Reshaping a minibinder against a carbon storage regulator

The surface our binder covers is made of strands and loops, with exposed hydrophobic side chains, a run of acidic residues and a few positive charges. It belongs to a carbon storage regulator from unclassified Caudoviricetes.

Here is the target, possibly one domain of the full protein: MLVFHRKSGQGAEIKHKVSGRTYSIDYMYLEGNGAHLRINNVEIKRQLNRPFYLDEDEEVMVVPIQKDSSFRLGIDASKSVWNIRRKEVAETVATKPQMN

And here is the starting binder, a helical protein of 93 residues: SELARRVRREILRRLSPMTENASDAEVARYARRARGEIRDREARESALGALRRARDRTEEFIRENGPKISAEVRAWLERRLAVLRITVAVLAQ

Every structure and binding effect we discuss is a prediction, not a measurement, and may be mistaken.

I always label target residues as such; all others are the binder's. At the outset, Arg8, Arg9 and Leu12 on helix 1 face the target's acidic loop, Glu56 to Glu59. Helix 3 lies over target Met1 and Val3, while the following loop and helix 4 cover target Asn49, Pro51, Tyr53 and a hydrophobic strand. Each design is made from the current lead, the best so far, beginning with this sequence.

1. Variant A31F/W76F has far lower predicted target affinity than the current lead. Trp76 on helix 4 rests against target Pro51, while Ala31 on helix 2 has no stable partner. The variant cannot be placed reliably. A smaller ring may cover the proline poorly, or the bulk at 31 may disturb the fold.

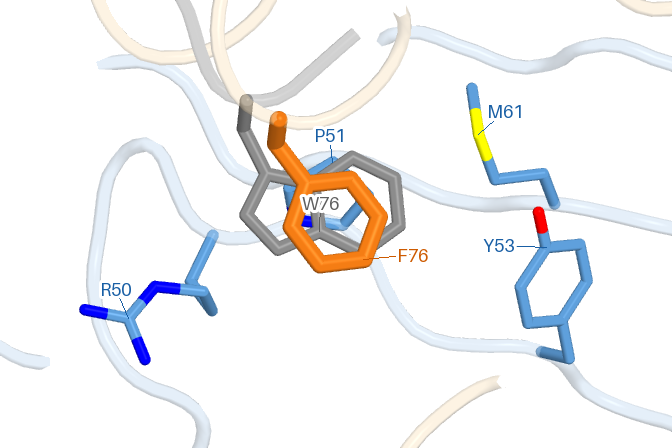
W76F near target Pro51 and Tyr53, with the old side chain gray, the new one orange and target residues blue. Only one of the repeated predictions is pictured each time, with dashes for its possible hydrogen bonds; the description keeps to bonds found in a majority of the models.

2. Per the model, R57H probably impairs recognition of the target. Arg57 on helix 3 hydrogen-bonds to the backbone of target Glu58, whereas the shorter histidine bonds to target Asp76. Farther away, Ser70 loses its bond to target Asn49 and Trp76 meets target Arg50, suggesting that the binder settles differently.

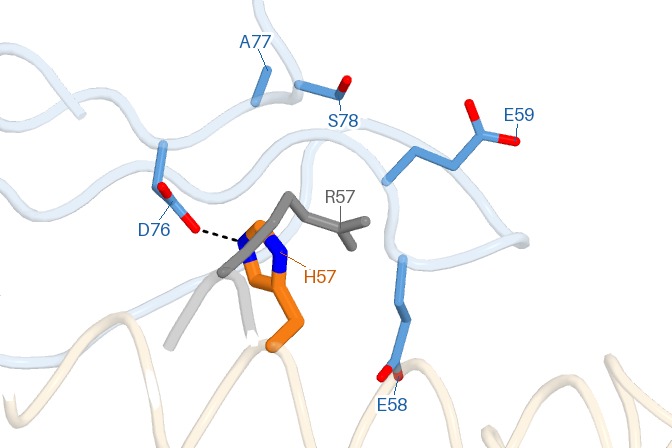
R57H beside target Glu58, Asp76 and Ser78.

3. We change the binder by E10R/P67R/K68E/S70T, and the predicted outcome for binding is an improvement. At the end of helix 3, Glu68 keeps the lysine's contacts, adding a salt bridge to target Arg72 and a hydrogen bond to target His5. Arg67 and Ile69 form backbone hydrogen bonds with target Lys67. In the loop, Thr70 retains the bond to target Asn49 and now packs against target Asn49 and Lys67. Arg10 finds no lasting partner. Better charge matching plausibly helps, though we cannot divide the credit. This becomes the current lead.

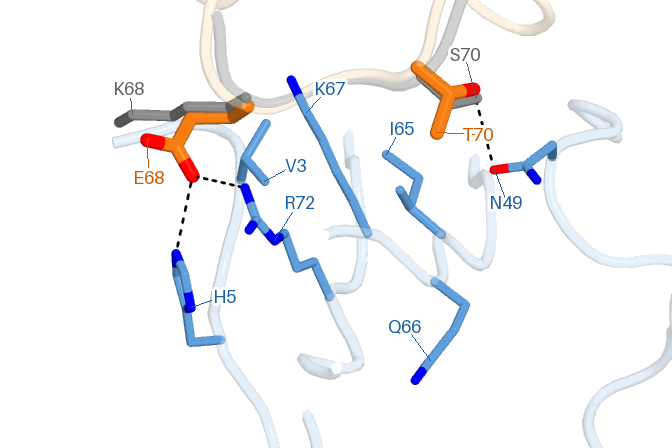
K68E and S70T among target His5, Asn49, Lys67 and Arg72.

4. For variant R9H/I69Q, computed affinity falls far below the current lead's. Arg9 forms salt bridges with target Glu56 and Asp57, and the loop residue Ile69 lies against target Ile65. No dependable binding arrangement emerges for the variant, perhaps because it sacrifices both a positive charge and a hydrophobic contact.

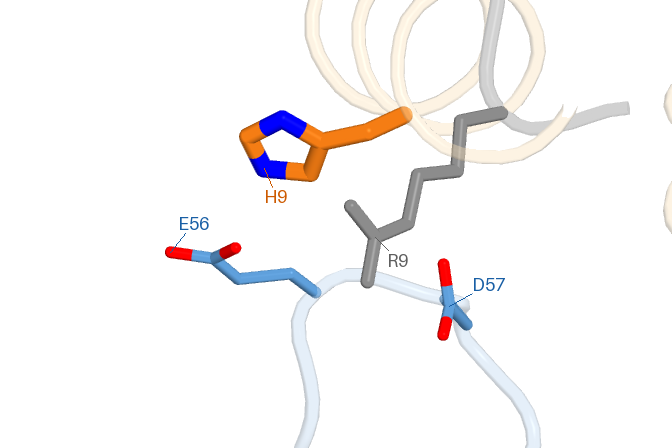
R9H with target Glu56 and Asp57.

5. According to the model, R9Y/T70Q probably impairs recognition severely. Tyrosine cannot supply Arg9's charge at the acidic loop, and glutamine may be too long for Thr70's place by target Asn49 and Lys67. Again the bound position is uncertain. Losing Arg9 is common to both designs, which is suggestive but does not isolate it.

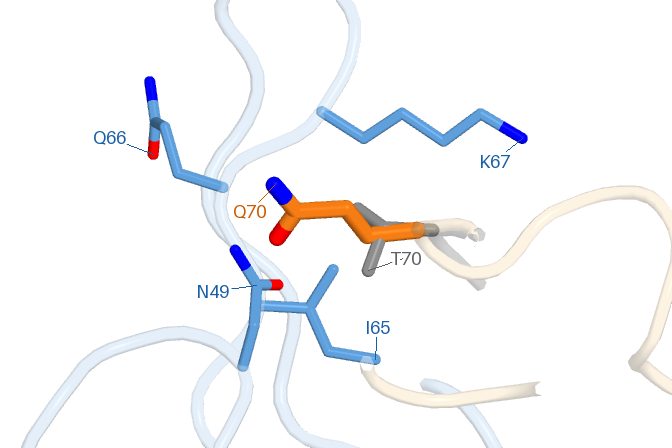
T70Q, laid onto the earlier design's pose, near target Asn49 and Lys67.

6. The next change is R8F/R57N/R67Y/E68F, and the expected outcome is a large decline in binding. Phe8 gives up the arginine's salt bridges to target Asp57 and Glu59, and Asn57 no longer lies against target Ser78. Phe68 touches target Val3 and Arg72 but lacks the glutamate's polar bonds, while Tyr67 preserves the backbone bond. Aromatic rings seem poor substitutes for these charge pairs.

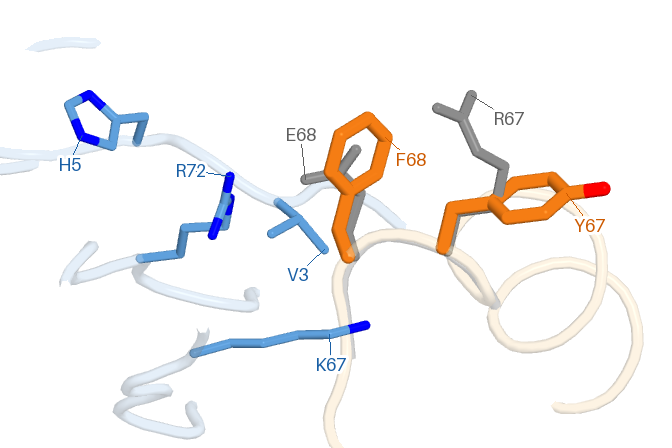
E68F and R67Y near target Val3, His5, Lys67 and Arg72.

7. Variant R5F/E20P/E68H/I69F has lower modelled affinity than the current lead. On helix 1, Phe5 gains contact with target Asp57, but Pro20 loses the salt bridge to target Arg50. His68 hydrogen-bonds to target Arg72 without pairing charges, and Phe69 still meets target Ile65. The added packing apparently fails to compensate, and proline may also strain the helix.

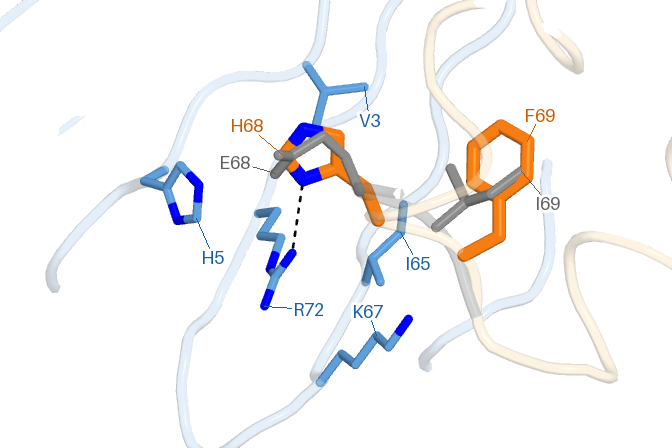
E68H and I69F beside target His5, Ile65 and Arg72.

8. Per the model, L12M/R80K probably leaves recognition intact. Met12 only grazes target Glu58, where leucine packs. On helix 4, Lys80 keeps the hydrogen bond to target Tyr53 but loses the bridge to target Glu58, and Arg8's bridge to target Asp57 also goes. The contacts do not explain why this costs so little. The current lead stays.

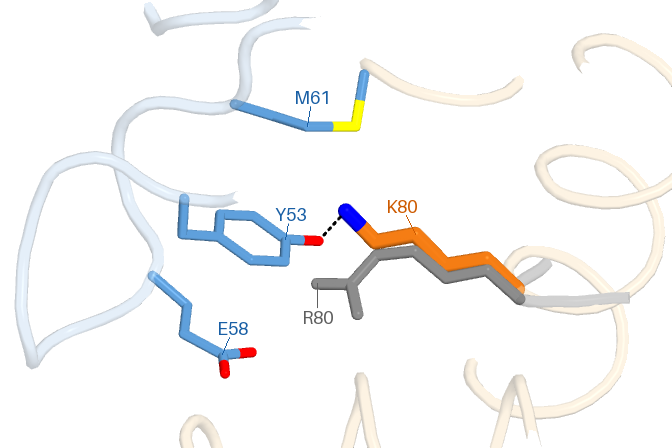
R80K with target Tyr53, Glu58 and Met61.

9. A single replacement is made, V83H, and the predicted outcome is a decline in binding. Neither side chain at this helix 4 position engages the target consistently, so contacts offer no explanation. Possibly the larger, more polar histidine disturbs the binder's own packing.

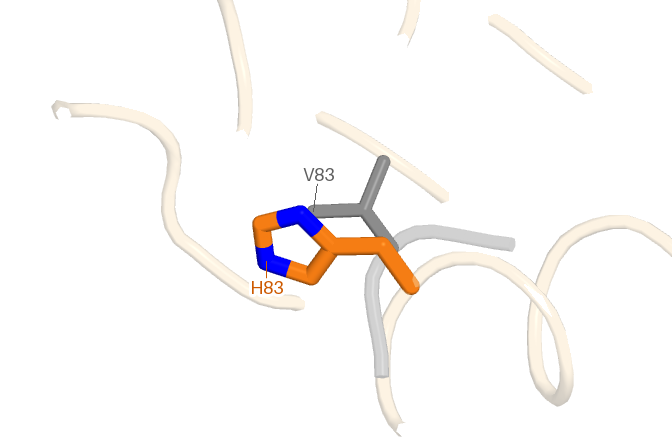
V83H, with no target residue close enough to be drawn.

10. With variant R8H/L12Y/E72Q/R80M, expected affinity is far below that of the current lead. His8 and Met80 lose the arginines' salt bridges to the target's acidic loop, and Met80 cannot keep the hydrogen bond to target Tyr53. Tyr12 reaches that same target tyrosine, and Gln72 stays against target Asn49. Removing positive charge opposite an acidic surface is the likeliest cost.

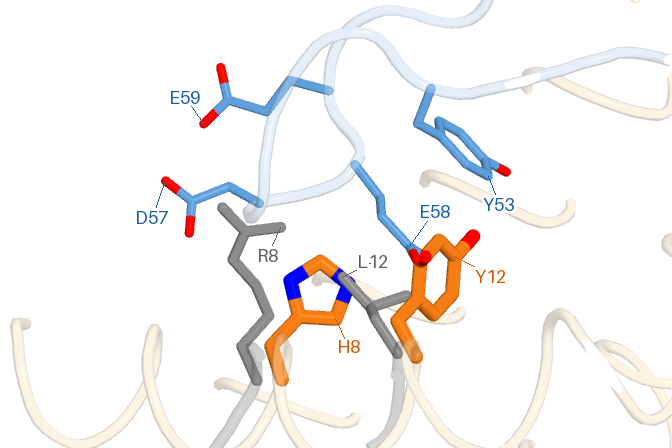
L12Y and R8H near target Tyr53, Asp57, Glu58 and Glu59.

11. The model suggests that T58L probably enhances recognition of the target. Thr58 on helix 3 only brushes target Asp76; leucine brushes target Met61 as well. Such faint contacts explain little, but leucine favors a helix more than threonine does and suits a methionine neighbor. We carry this design forward as the current lead.

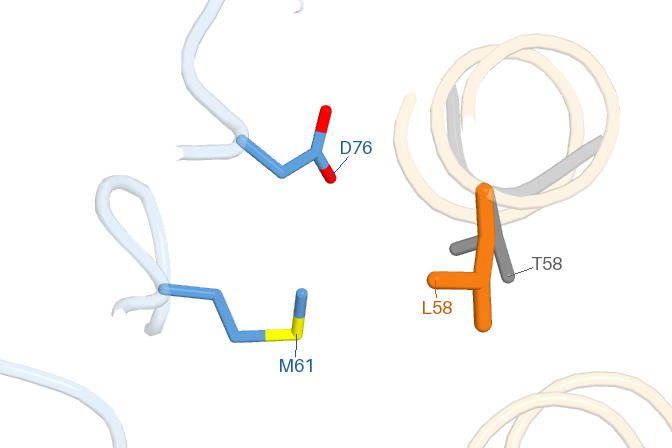
T58L beside target Met61 and Asp76.

12. Now the binder receives R67P/E68K/T70S/E72A, and the computed outcome is a steep decline in binding. Lys68 loses the bond to target His5 and the bridge to target Arg72, whose charge it now shares. Ser70 keeps its hydrogen bond but sheds threonine's packing, and Ala72 scarcely reaches target Asn49. Pro67 retains the backbone bond, so the side-chain losses look more relevant.

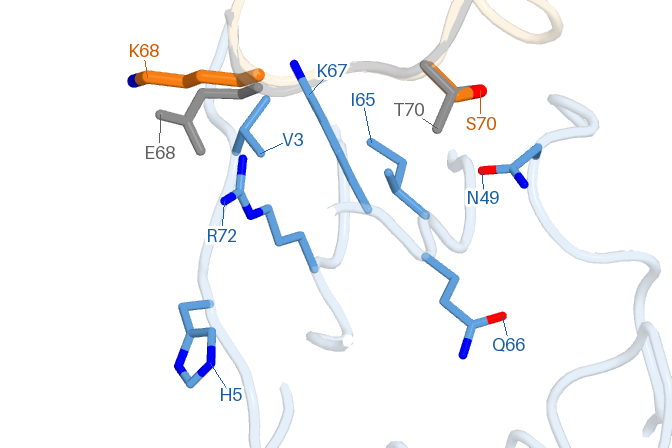
E68K and T70S among target His5, Asn49, Lys67 and Arg72.

13. Variant E20K/F61M is similar to the current lead in predicted affinity. Lys20 puts a like charge beside target Arg50, while the binder's new Met61 packs against target Met1, Met61 and Asp76. Some contacts fade, including Ile69's with target Ile65. New salt bridges, from Arg13 to target Glu56 and Arg57 to target Asp76, may offset the losses. Neither replacement is kept.

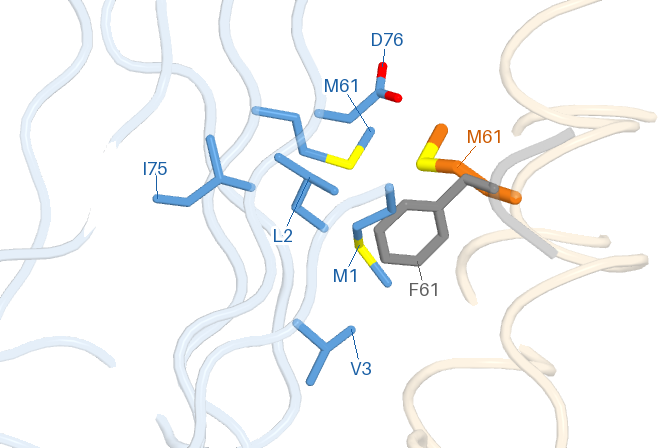
F61M near target Met1, Val3, Met61 and Asp76.

14. Per the model, R5K/R67K/E68D/E72F probably impairs recognition. Asp68 keeps the salt bridge to target Arg72 but loses the backbone bond to it and the hydrogen bond to target His5. Lys67 and Phe72 preserve their predecessors' contacts, and Lys5 gives up only a marginal one. Glutamate's reach may therefore matter along with its charge.

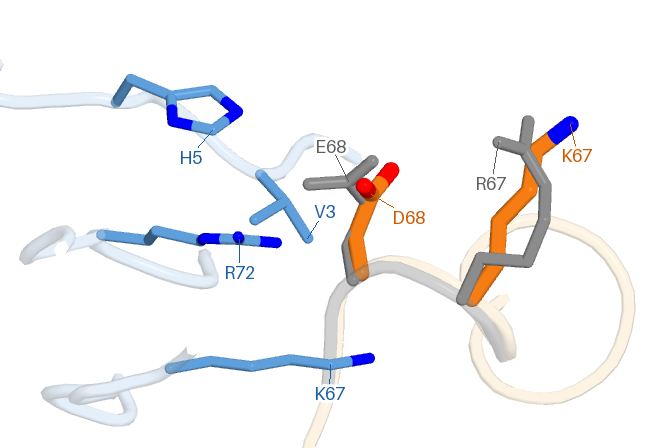
E68D and R67K with target His5, Lys67 and Arg72.

15. We make the replacement R8P, and the modelled outcome is a large decline in binding. In this lead Arg8 only skims target Asp57, so little direct contact is lost. Proline, however, lacks the backbone hydrogen a helix needs. Distortion of helix 1 would fit Arg9 losing its bridge to target Glu56 and Leu12 leaving target Asp57, despite new polar contacts elsewhere.

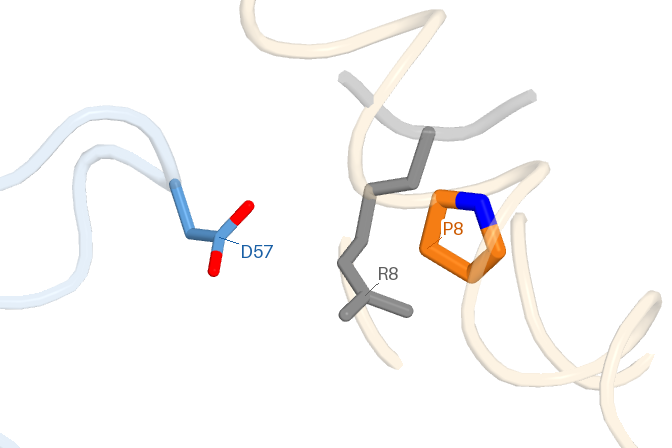
R8P beside target Asp57.

16. Variant S46D/V90I has higher predicted affinity than the current lead. Position 46 on helix 3 and position 90 on helix 4 have no persistent target contact before or after. Arg57 newly packs against target Ala77, but the cause of the gain is unclear and may lie within the binder's fold. Both replacements pass into the current lead.

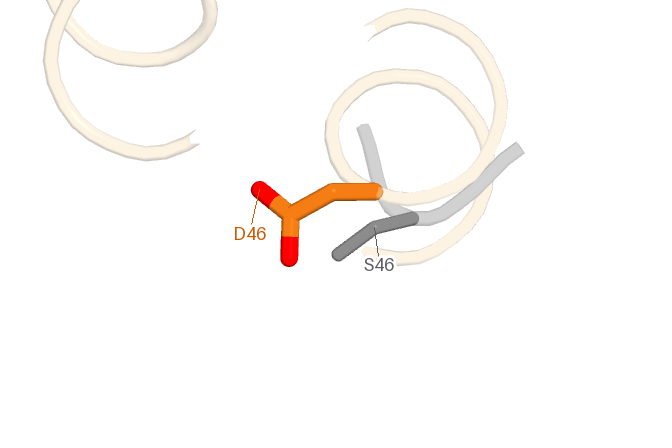
S46D, with no target residue near enough to show.

17. By the model's estimate, L12K/E20I/F61H/E64S probably impairs recognition greatly. Lys12 loses leucine's packing against the acidic loop despite its complementary charge, and Ile20 cannot pair with target Arg50. His61 bonds to the backbone of target Met1 but leaves target Val3, and Ser64 makes no stable contact. Arg8's bridge to target Asp57 disappears too. These losses plausibly add up.

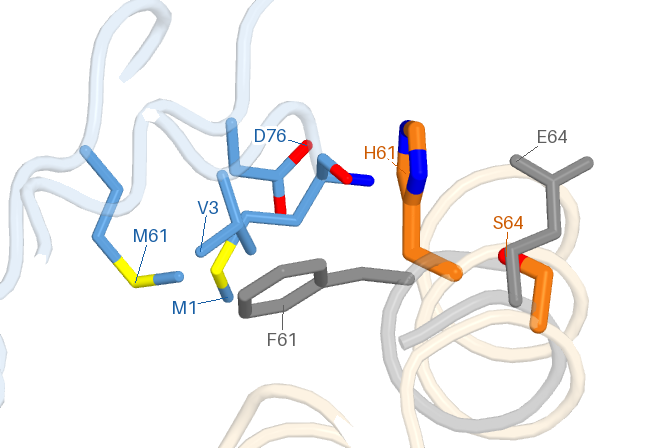
F61H and E64S near target Met1 and Val3.

18. The binder is changed by S16H/I69L, and the predicted outcome is a sharp decline in binding. Leu69 keeps the backbone bond to target Lys67 but loses contact with target Ile65. On helix 1, His16 meets target Tyr53, where serine only grazes target Glu58. Salt bridges rearrange, with losses at Arg8 and Arg9 and gains at Arg13 and Arg57. Either the altered branching or a displaced helix could be responsible.

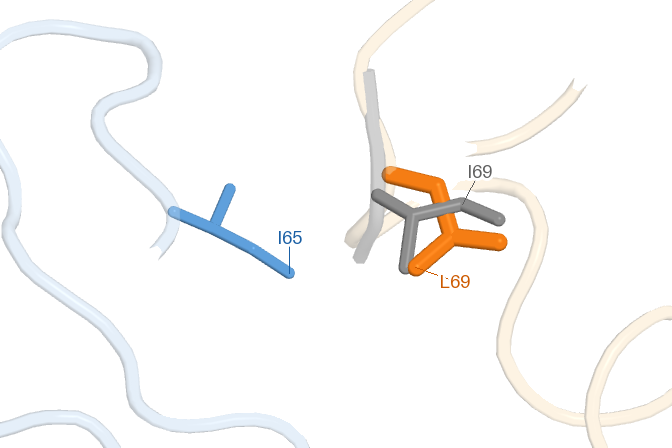
I69L beside target Ile65.

19. Variant E20K/R80E has much lower computed affinity than the current lead. Both reversals remove salt bridges: Lys20 sits near the positive target Arg50, and Glu80 hydrogen-bonds to target Tyr53 instead of pairing with target Glu58. Arg8 and Leu12 also lose interactions with target Asp57. Since E20K is tolerated in design 13, suspicion falls on Glu80, although the backgrounds differ.

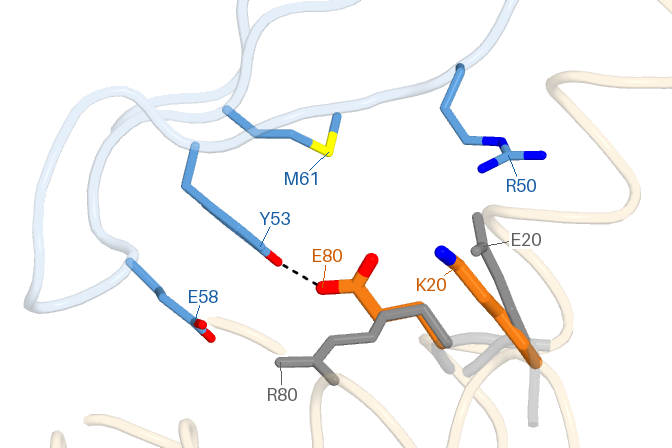
R80E and E20K with target Arg50, Tyr53 and Glu58.

The best overall is design 16, carrying E10R/S46D/T58L/P67R/K68E/S70T/V90I. It is predicted to bind far better than the starting binder, with a confidently modelled interface.

Its sequence is: SELARRVRRRILRRLSPMTENASDAEVARYARRARGEIRDREAREDALGALRRARDRLEEFIRENGREITAEVRAWLERRLAVLRITVAILAQ

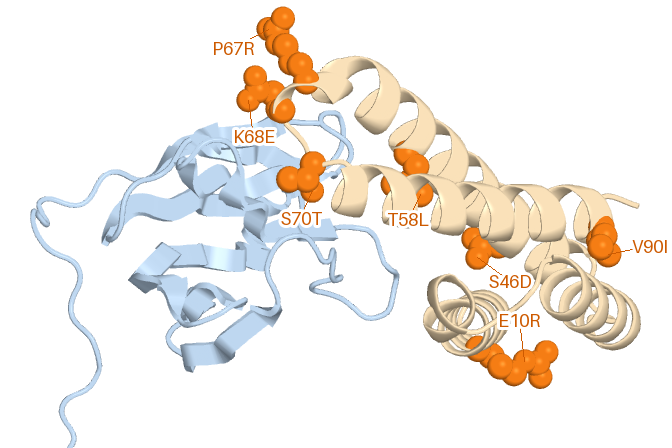
The final complex, with the target pale blue, the binder pale orange and side chains that differ from the start as orange spheres.

So what does this target want? The predictions favor positive side chains facing its acidic loop: Arg8, Arg9 and Arg80, with lysine apparently tolerated at 80 and Leu12 packing alongside. Opposite target His5 and Arg72, they favor glutamate at 68. Glu20 pairs with target Arg50 but seems more negotiable.

Across the strands, they favor hydrophobic cover: Leu58 and Leu77 on target Met61, Phe61 or perhaps methionine by target Met1, Ile69 on target Ile65, and Val73 on target Val63. Nearby, Trp76 covers target Pro51, Thr70 both bonds to and packs against target Asn49, and position 67 makes a backbone bond that survives several different side chains.

They argue against proline at 8, histidine at 57 or 83, and removing or reversing the positive charges at the acidic loop. Much of this evidence comes from combined replacements, so the overall pattern is firmer than any single assignment: match the local charge, keep the hydrophobic fit, and preserve the helices that hold both in place.